# Reading an antibody interface with a bacterial anti-sigma factor antagonist

The target is a bacterial anti-sigma factor antagonist: MQLDIKNENGTSVAYISGEIDHHNAADLRSQLDRYIISSRPSQLVIDLEGITFMDSSGIGLIMGRSKLMKTCGGRLSVHSPQPYIRRVLKLSGIERIVSIT

The starting binder is an antibody Fv: VH: EVQLLESGGGLVQPGGSLRLSCAASGFTVSTSHMSWVRQAPGKGLEWVSSISGKRGFIYYADSVKGRFTISRDNSKNTLYLQMNSLRAEDTAVYYCARMNTGGSDDDPNSDVWGQGTTVTVSS VL: QAVLTQPASLSASPGASASLTCTLRSGINVGLYNIYWYQQKPGSPPQYLLRYFSDLRKQQGSGVPSRFSGSKDASANAGILLISGLQSEDEADYYCMIFDDNSTVFGGGTKLTVL

Backbone model:
Amino acid sequence: MQLDIKNENGTSVAYISGEIDHHNAADLRSQLDRYIISSRPSQLVIDLEGITFMDSSGIGLIMGRSKLMKTCGGRLSVHSPQPYIRRVLKLSGIERIVSIT
Amino acid sequence: EVQLLESGGGLVQPGGSLRLSCAASGFTVSTSHMSWVRQAPGKGLEWVSSISGKRGFIYYADSVKGRFTISRDNSKNTLYLQMNSLRAEDTAVYYCARMNTGGSDDDPNSDVWGQGTTVTVSS
Amino acid sequence: QAVLTQPASLSASPGASASLTCTLRSGINVGLYNIYWYQQKPGSPPQYLLRYFSDLRKQQGSGVPSRFSGSKDASANAGILLISGLQSEDEADYYCMIFDDNSTVFGGGTKLTVL
């Protein structure tokens, strides 16, 4: 699992690749939280193009970071999930809370 | 050969303290998902606490928050559970476990439990 | 409401099949979880049997016979442990488990009797 964050004019894009599961979710959450608190981006995009598997820990990661972004005055969105991941996101109902494109 | 050996259980009065140890061999505690799970006499399994990964992310069950502290000593490859303010309901067999966390390349032998150590909290 | 609910007991005959259920509470979806199964015999620690997320993402514990298998019933919001060809040594307590956010959650356990 790899995380790469790029920032451009208050919009940050977190590129995540590999798998998000209980094994790696805690470290990924910690890295995202540290970034959000220190950089306070107005928008954070979670790019999932490189993600091949995601379970409930990934759903919790996105929801929790969405909540943290709102607390910091910004907004979180999710981009580019592959078809399987898009089905996981739909199954969770998270699209009612977080924009997915 | 992967093994976990718990120690430090015993009889203690309510309000007392105990420190449990879990010595590991055949794998590295500092990069594993390690847990304490307890079982009261005649009851089911209850998760107590976990410490996970190289960064040592720590989790507690609500029933033990503020009273129990999980830790590890990487030089001794040992997991600990410091139990303070013990209550009668803490009476149980305490298991140390390395838990399989569901990664795609996880070893089917990655879930390992010790034999347990008994903690009795009674006056 | 308990996060995981298992029936307290189940009986089945030798050679038959037993289907043990682990029902998740409303508000969480079984399709998003690895369902872990453990067997525990009296006087012994729990033993990992298997985990099941999907047919493409599952794992049998080392040395666990293939007559033990996992599945899910989405309409019931439940994980299922199927034990086929029941043997007397299968008489034990069975626990399901999930990782739920920052917590680890066990079901209450099912005592399987083979008679």

Binder residues carry H: or L: for the heavy or light chain, and residues without a prefix belong to the target. Numbering runs sequentially along each chain rather than following an antibody scheme. Every structure and outcome here is computed, not measured.

The site combines loops and helices. The heavy chain meets the target loop bearing E19, H22 and H23, and the helical stretch from A26 to S30, where H:R55 pairs with D27. The light chain lies across target F53, D55 and S56, reaching helical L91 and S92 as well as E19, H22 and R29. Each mutant is made from, and compared with, the template, meaning the best design so far.

## Mutant 1: H:G102P

H:G102, in CDR-H3, only grazes target D21. The change to proline is predicted to be strongly destabilizing for binding, and the template stays. No reliable pose emerges, so there are no new contacts to read. Glycine allows backbone angles that proline forbids, and the loop may need that freedom, or simply the space.

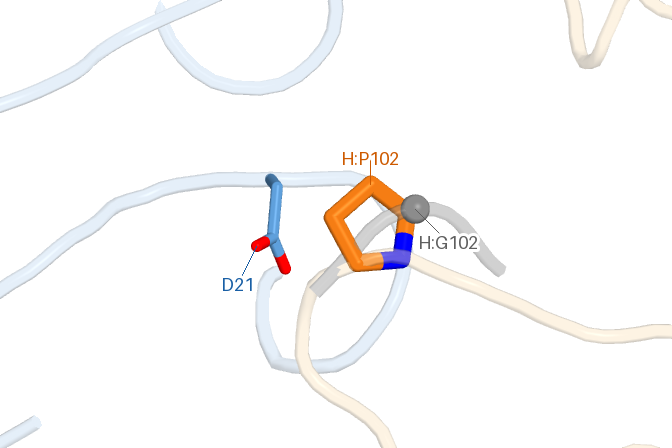
H:G102P laid onto the template's pose near target D21, with the old side chain gray, the new one orange and the target blue. Each close-up shows one of several predicted models, with close polar atoms joined by dashes; only those that persist from model to model count as bonds in the text.

## Mutant 2: L:N102D

L:N102, in CDR-L3, hydrogen-bonds to target R29. The aspartate mutant is classed as affinity-neutral in the prediction and is not carried forward. The hydrogen bond becomes a salt bridge, but in this setting the added attraction may only repay the cost of taking water away from a charge.

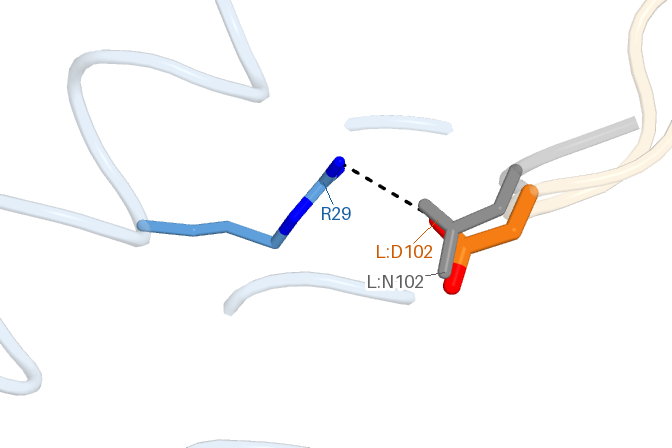
L:N102D beside target R29.

## Mutant 3: L:D101I

The neighbouring L:D101 makes glancing contact with target H22 and R29. What isoleucine produces here is much weaker predicted binding, so the aspartate stays. The complex cannot be placed with confidence, and such light contacts hardly explain the loss. Perhaps the aspartate shapes CDR-L3, or its charge is useful near R29.

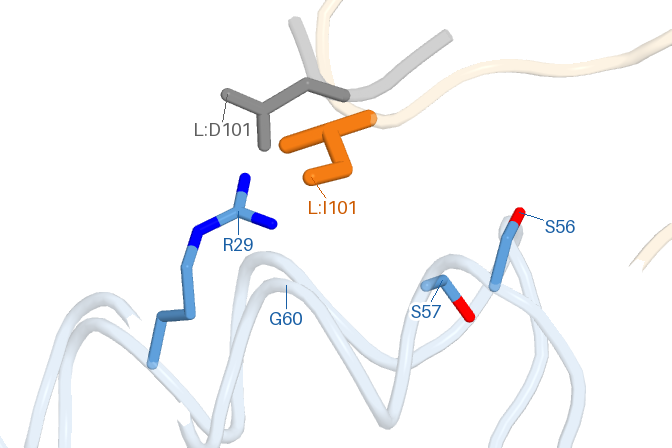
L:D101I with target R29, S56, S57 and G60.

## Mutant 4: L:R57Y/L:F99T

L:R57, in CDR-L2, forms a salt bridge with target E19 and rests against target F53, while L:F99, in CDR-L3, leans on H22. Under this pair of edits, modelled binding is far worse, and neither is kept. There is no trustworthy pose to inspect. A charge pair and an aromatic contact are removed together, and this mutant alone cannot say which matters.

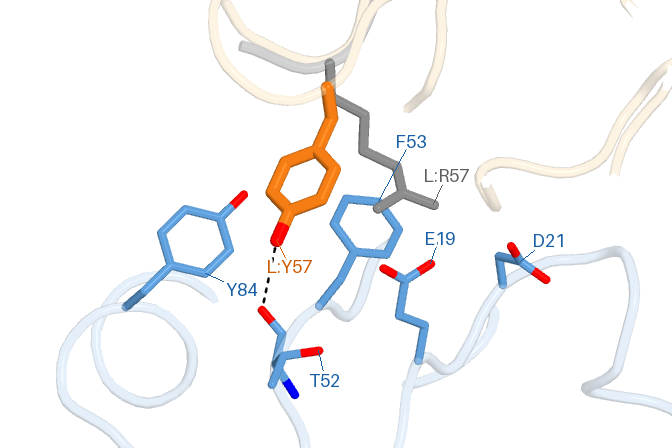
The L:R57Y edit with target E19, D21, T52, F53 and Y84.

## Mutant 5: L:Y33K/L:F53L

L:Y33, in CDR-L1, sits against target S56, and L:F53, in CDR-L2, covers target F53 and D55. Replacing both rings seems to diminish predicted affinity sharply, leaving the template unchanged. The binding mode becomes uncertain. Lysine brings a charge into a packed spot and leucine lacks a flat face, so either could be responsible.

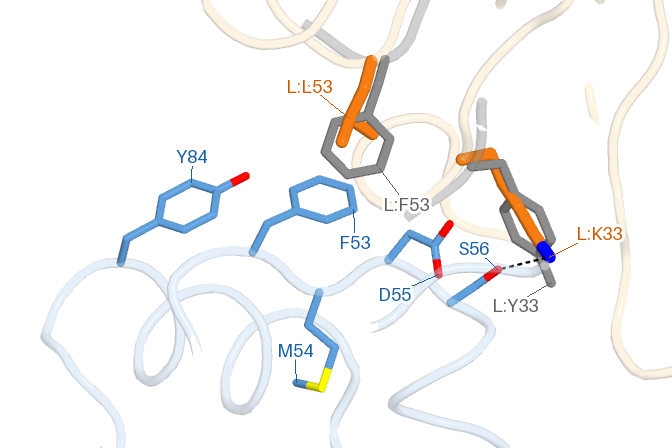
L:Y33K/L:F53L with target F53, M54, D55, S56 and Y84.

## Mutant 6: H:Y59M

H:Y59, in CDR-H2, hydrogen-bonds to target R29. The computed verdict on methionine is that it destabilizes binding, and the tyrosine stays. H:M59 merely brushes H22. Meanwhile target H23 loses its hydrogen bond from H:T101 and gains one from H:S52. The likeliest cost is the lost bond to R29, for which a thioether is a poor substitute.

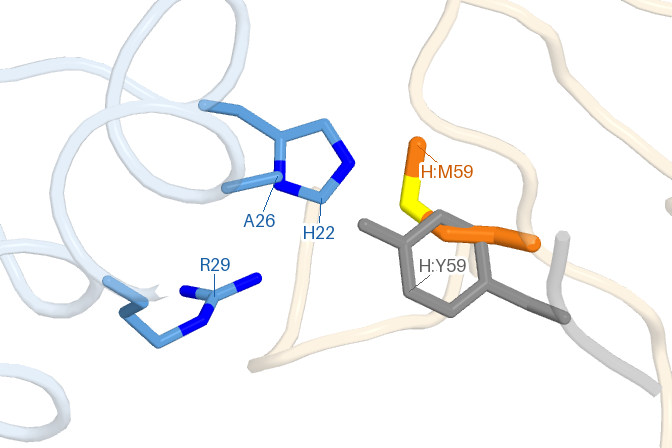
H:Y59M with target H22, A26 and R29.

## Mutant 7: L:F53T

Here L:F53, the ring over target F53 and D55, is changed on its own. The prediction classes threonine as strongly affinity-reducing, and it is dropped. No convincing arrangement of the complex appears. A short, branched, polar side chain probably cannot span the gap to the target's phenylalanine or cover it as a ring does.

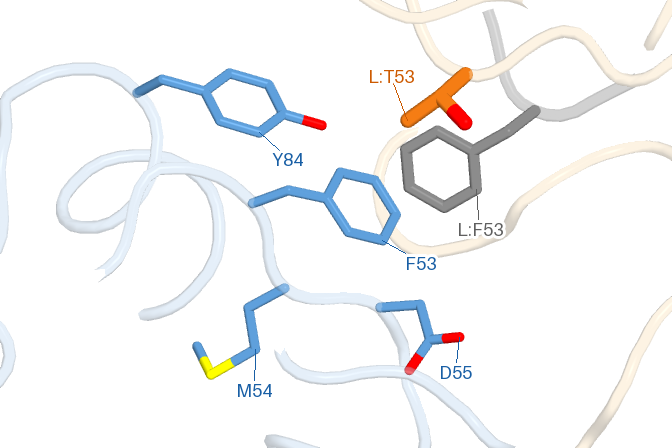
L:F53T with target F53, M54, D55 and Y84.

## Mutant 8: L:L32Q

L:L32, in CDR-L1, nestles against target S56, L91 and S92, and its backbone hydrogen-bonds to S56. What glutamine produces is far weaker modelled binding, so the template stands. The pose is unresolved. Glutamine could in principle keep the backbone bonding, which suggests that the trouble is a polar amide beside the greasy L91.

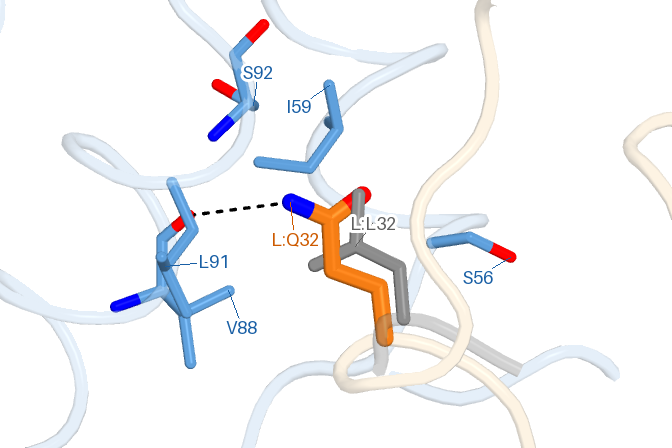
L:L32Q with target S56, I59, V88, L91 and S92.

## Mutant 9: L:L32M/L:R57L

The same leucine against S56, L91 and S92 becomes methionine, while L:R57, the partner of target E19 and F53, becomes leucine. Under these edits, binding is expected to be far worse, and both are discarded. No dependable pose is found. Methionine is hydrophobic but more flexible and differently shaped, and leucine cannot pair with E19. Their contributions cannot be separated.

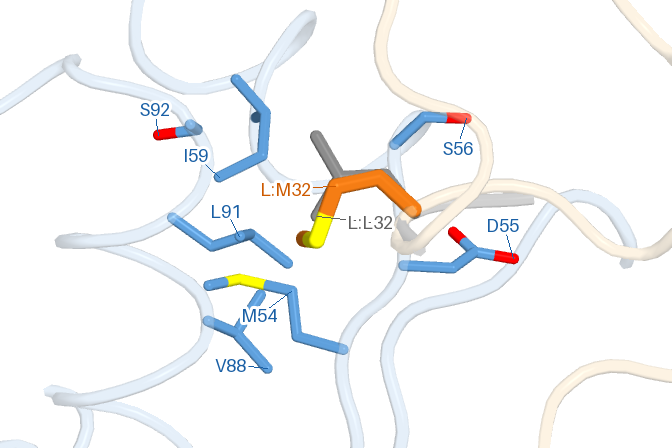
The L:L32M edit laid onto the template's pose, with target residues including S56, V88, L91 and S92.

## Mutant 10: H:D107N

H:D107 lies in CDR-H3 but has no lasting contact with the target. Asparagine seems to leave predicted affinity essentially intact, and the template is retained. The new residue makes no steady contact either, so this charge probably matters little to the interface.

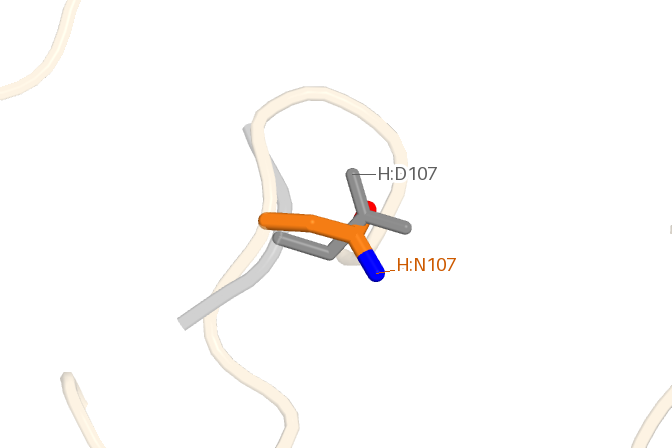
H:D107N, with no target residue close enough to draw.

## Mutant 11: L:L32H

Histidine now takes the place of L:L32 against target S56, L91 and S92. The change is computed to be heavily destabilizing for binding and is not kept. Once more the docking is uncertain. A flat, polar ring presumably fits poorly on a surface that accommodates branched hydrocarbon, in line with the glutamine result.

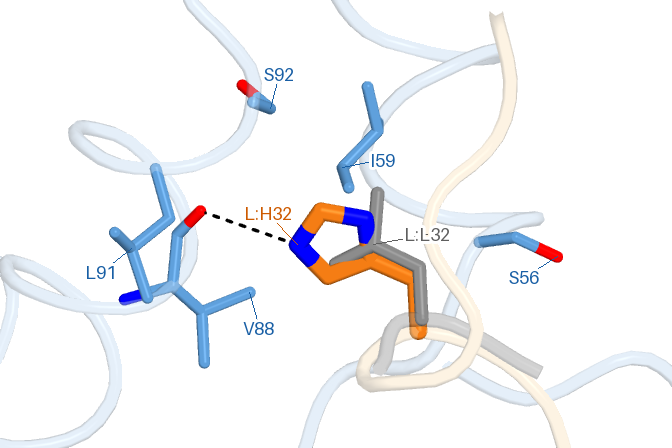
L:L32H with target S56, I59, V88, L91 and S92.

## Mutant 12: H:Y59D

This edit puts an acid in place of H:Y59, which hydrogen-bonds to target R29. The mutant is predicted to be severely affinity-reducing, so tyrosine remains. With no credible pose, there is no evidence of a salt bridge. Aspartate is much shorter than tyrosine, and together with methionine it suggests that this position needs both reach and a polar tip, or perhaps the ring itself.

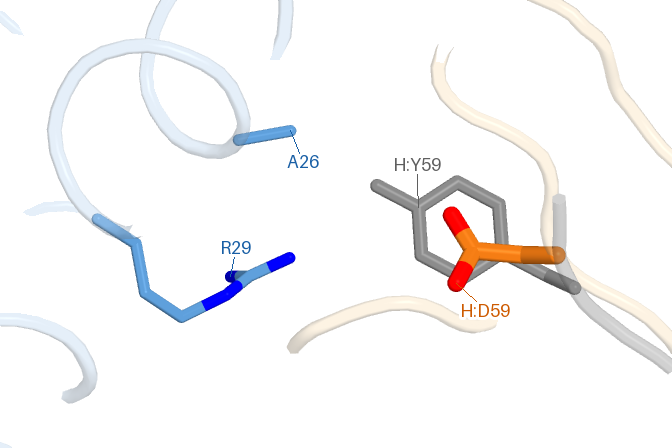
H:Y59D with target A26 and R29.

## Mutant 13: L:R57Y

L:R57, which pairs with target E19 and lies against target F53, now changes alone. What tyrosine produces is roughly unaltered binding in the model, and the template keeps arginine.

The tyrosine hydrogen-bonds to the backbone of T52 and packs against target F53 and Y84. Elsewhere, H:S104 gains a backbone hydrogen bond to E19, and H:T101 loses its bond to H23. The new contacts plausibly offset the lost ones. This also points to L:F99T, alone or through the combination, as the problem in mutant 4.

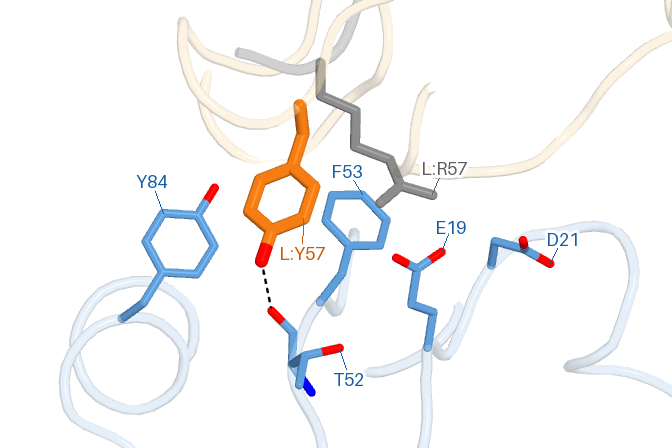
L:R57Y with target E19, D21, T52, F53 and Y84.

## Mutant 14: L:N34R/L:R57F

L:N34, in CDR-L1, scarcely reaches target D55, while L:R57 holds E19 and target F53. Under the two edits, predicted binding is better, and this mutant becomes the template.

L:R34 forms salt bridges with E19 and D21 and lies along target F53. L:F57 packs against target T52, F53 and Y84. Other contacts shift too: L:F53 reaches V88, H:R55 packs against D27 and L:D101 gains a backbone hydrogen bond to H22, while H:F57 loses its packing with S30 and H:T101 with H22. A long cation reaching into the acidic loop is an attractive explanation, although this comparison cannot divide the credit between the edits.

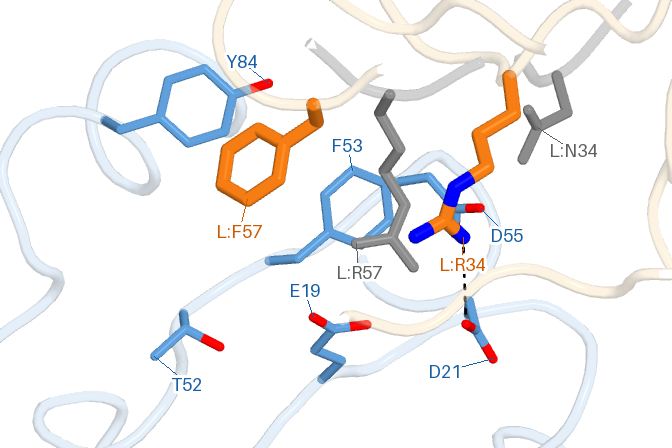
L:N34R/L:R57F with target E19, D21, T52, F53, D55 and Y84.

## Mutant 15: L:N102D

In the new template, L:N102 only skims target H22 and R29. Aspartate seems to enhance the computed affinity, and it is carried forward. It forms a salt bridge with R29, as it did to no net effect in mutant 2. The difference may lie in what it replaces: there the asparagine already had a hydrogen bond, whereas here there is little to give up.

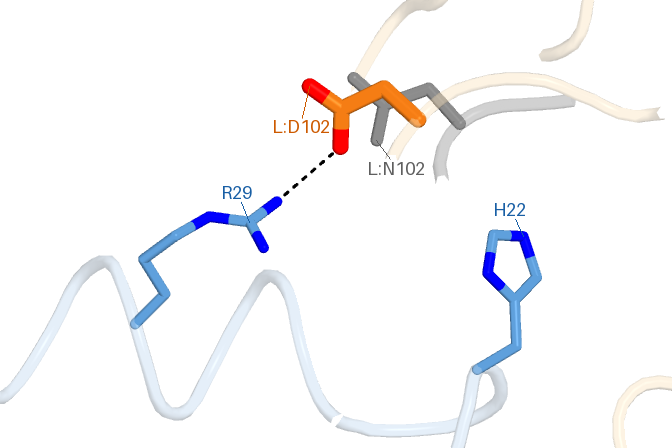
L:N102D with target H22 and R29.

## Mutant 16: L:F57R

L:F57, now resting on target F53 and Y84, returns to arginine. The predicted effect is stabilizing for binding, and the mutant becomes the template. L:R57 recovers the salt bridge with E19 and still packs against target F53.

The acidic loop apparently has room for both L:R34 and L:R57. Since arginine outranks phenylalanine in this background, the gain in mutant 14 probably came from L:N34R.

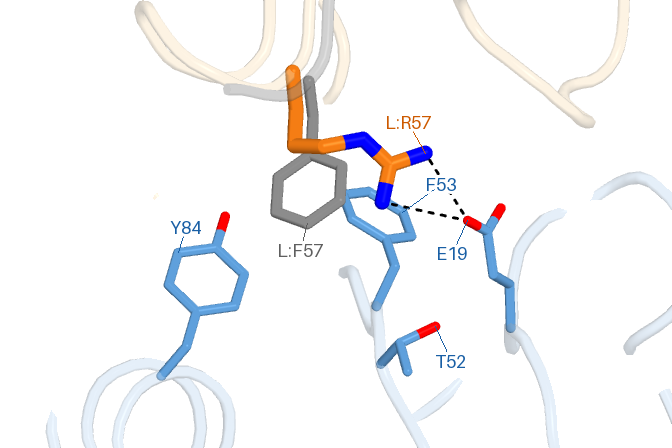
L:F57R with target E19, T52, F53 and Y84.

## Mutant 17: H:G102H/L:F53L

H:G102 lightly touches target D21 and H23, and L:F53 now covers target F53, D55 and Y84. The double mutant is classed as strongly affinity-reducing in the prediction, and the template is unchanged. It yields no reliable pose. Histidine may crowd CDR-H3 and leucine may undo the aromatic packing. Both ideas fit earlier mutants, but neither edit is tested alone.

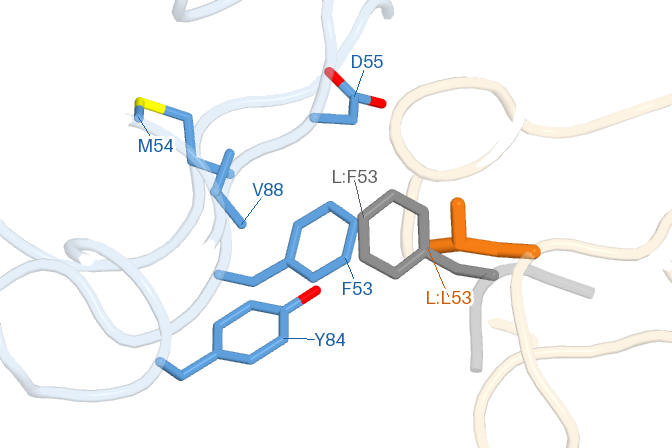
The L:F53L edit with target F53, M54, D55, Y84 and V88.

## The resulting design: L:N34R/L:N102D

The best design of the series is mutant 16: VH: EVQLLESGGGLVQPGGSLRLSCAASGFTVSTSHMSWVRQAPGKGLEWVSSISGKRGFIYYADSVKGRFTISRDNSKNTLYLQMNSLRAEDTAVYYCARMNTGGSDDDPNSDVWGQGTTVTVSS VL: QAVLTQPASLSASPGASASLTCTLRSGINVGLYRIYWYQQKPGSPPQYLLRYFSDLRKQQGSGVPSRFSGSKDASANAGILLISGLQSEDEADYYCMIFDDDSTVFGGGTKLTVL

It differs from the start by L:N34R/L:N102D. Its predicted binding is far better, and its interface is modelled with confidence.

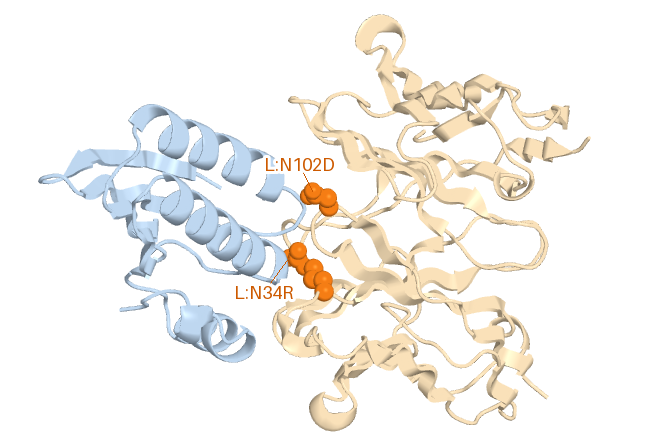
The whole final complex, with the target pale blue, the binder pale orange and the side chains that differ from the start as orange spheres.

## What this target wants from a binder

The predictions favor complementary charges that can reach their partners. Long basic side chains suit the acidic loop, with L:R34 on D21 and L:R57 on E19, and both also pack against target F53. An acid at L:102 suits R29. H:R55 pairs with D27, although it sits near the like charge of target R34 and is never varied.

They also favor close hydrophobic and aromatic packing: leucine at L:32 against S56, V88, L91 and S92, and phenylalanine at L:53 over target F53, D55 and Y84. The rings of L:F99 on H22 and L:Y33 on S56 look worth keeping, though they are changed only in double mutants. H:F57 on the helix and H:T101 on H22 and H23 also carry the modelled interface, but are untested.

The predictions argue against polar replacements at L:32 and L:53, proline at H:102, isoleucine at L:101, and methionine or aspartate at H:59. Those last three positions are not among the final design's main contacts, so sparse contact does not make a residue safe to change. Conversely, an edit that is neutral on one template can be worth revisiting once the interface around it has shifted.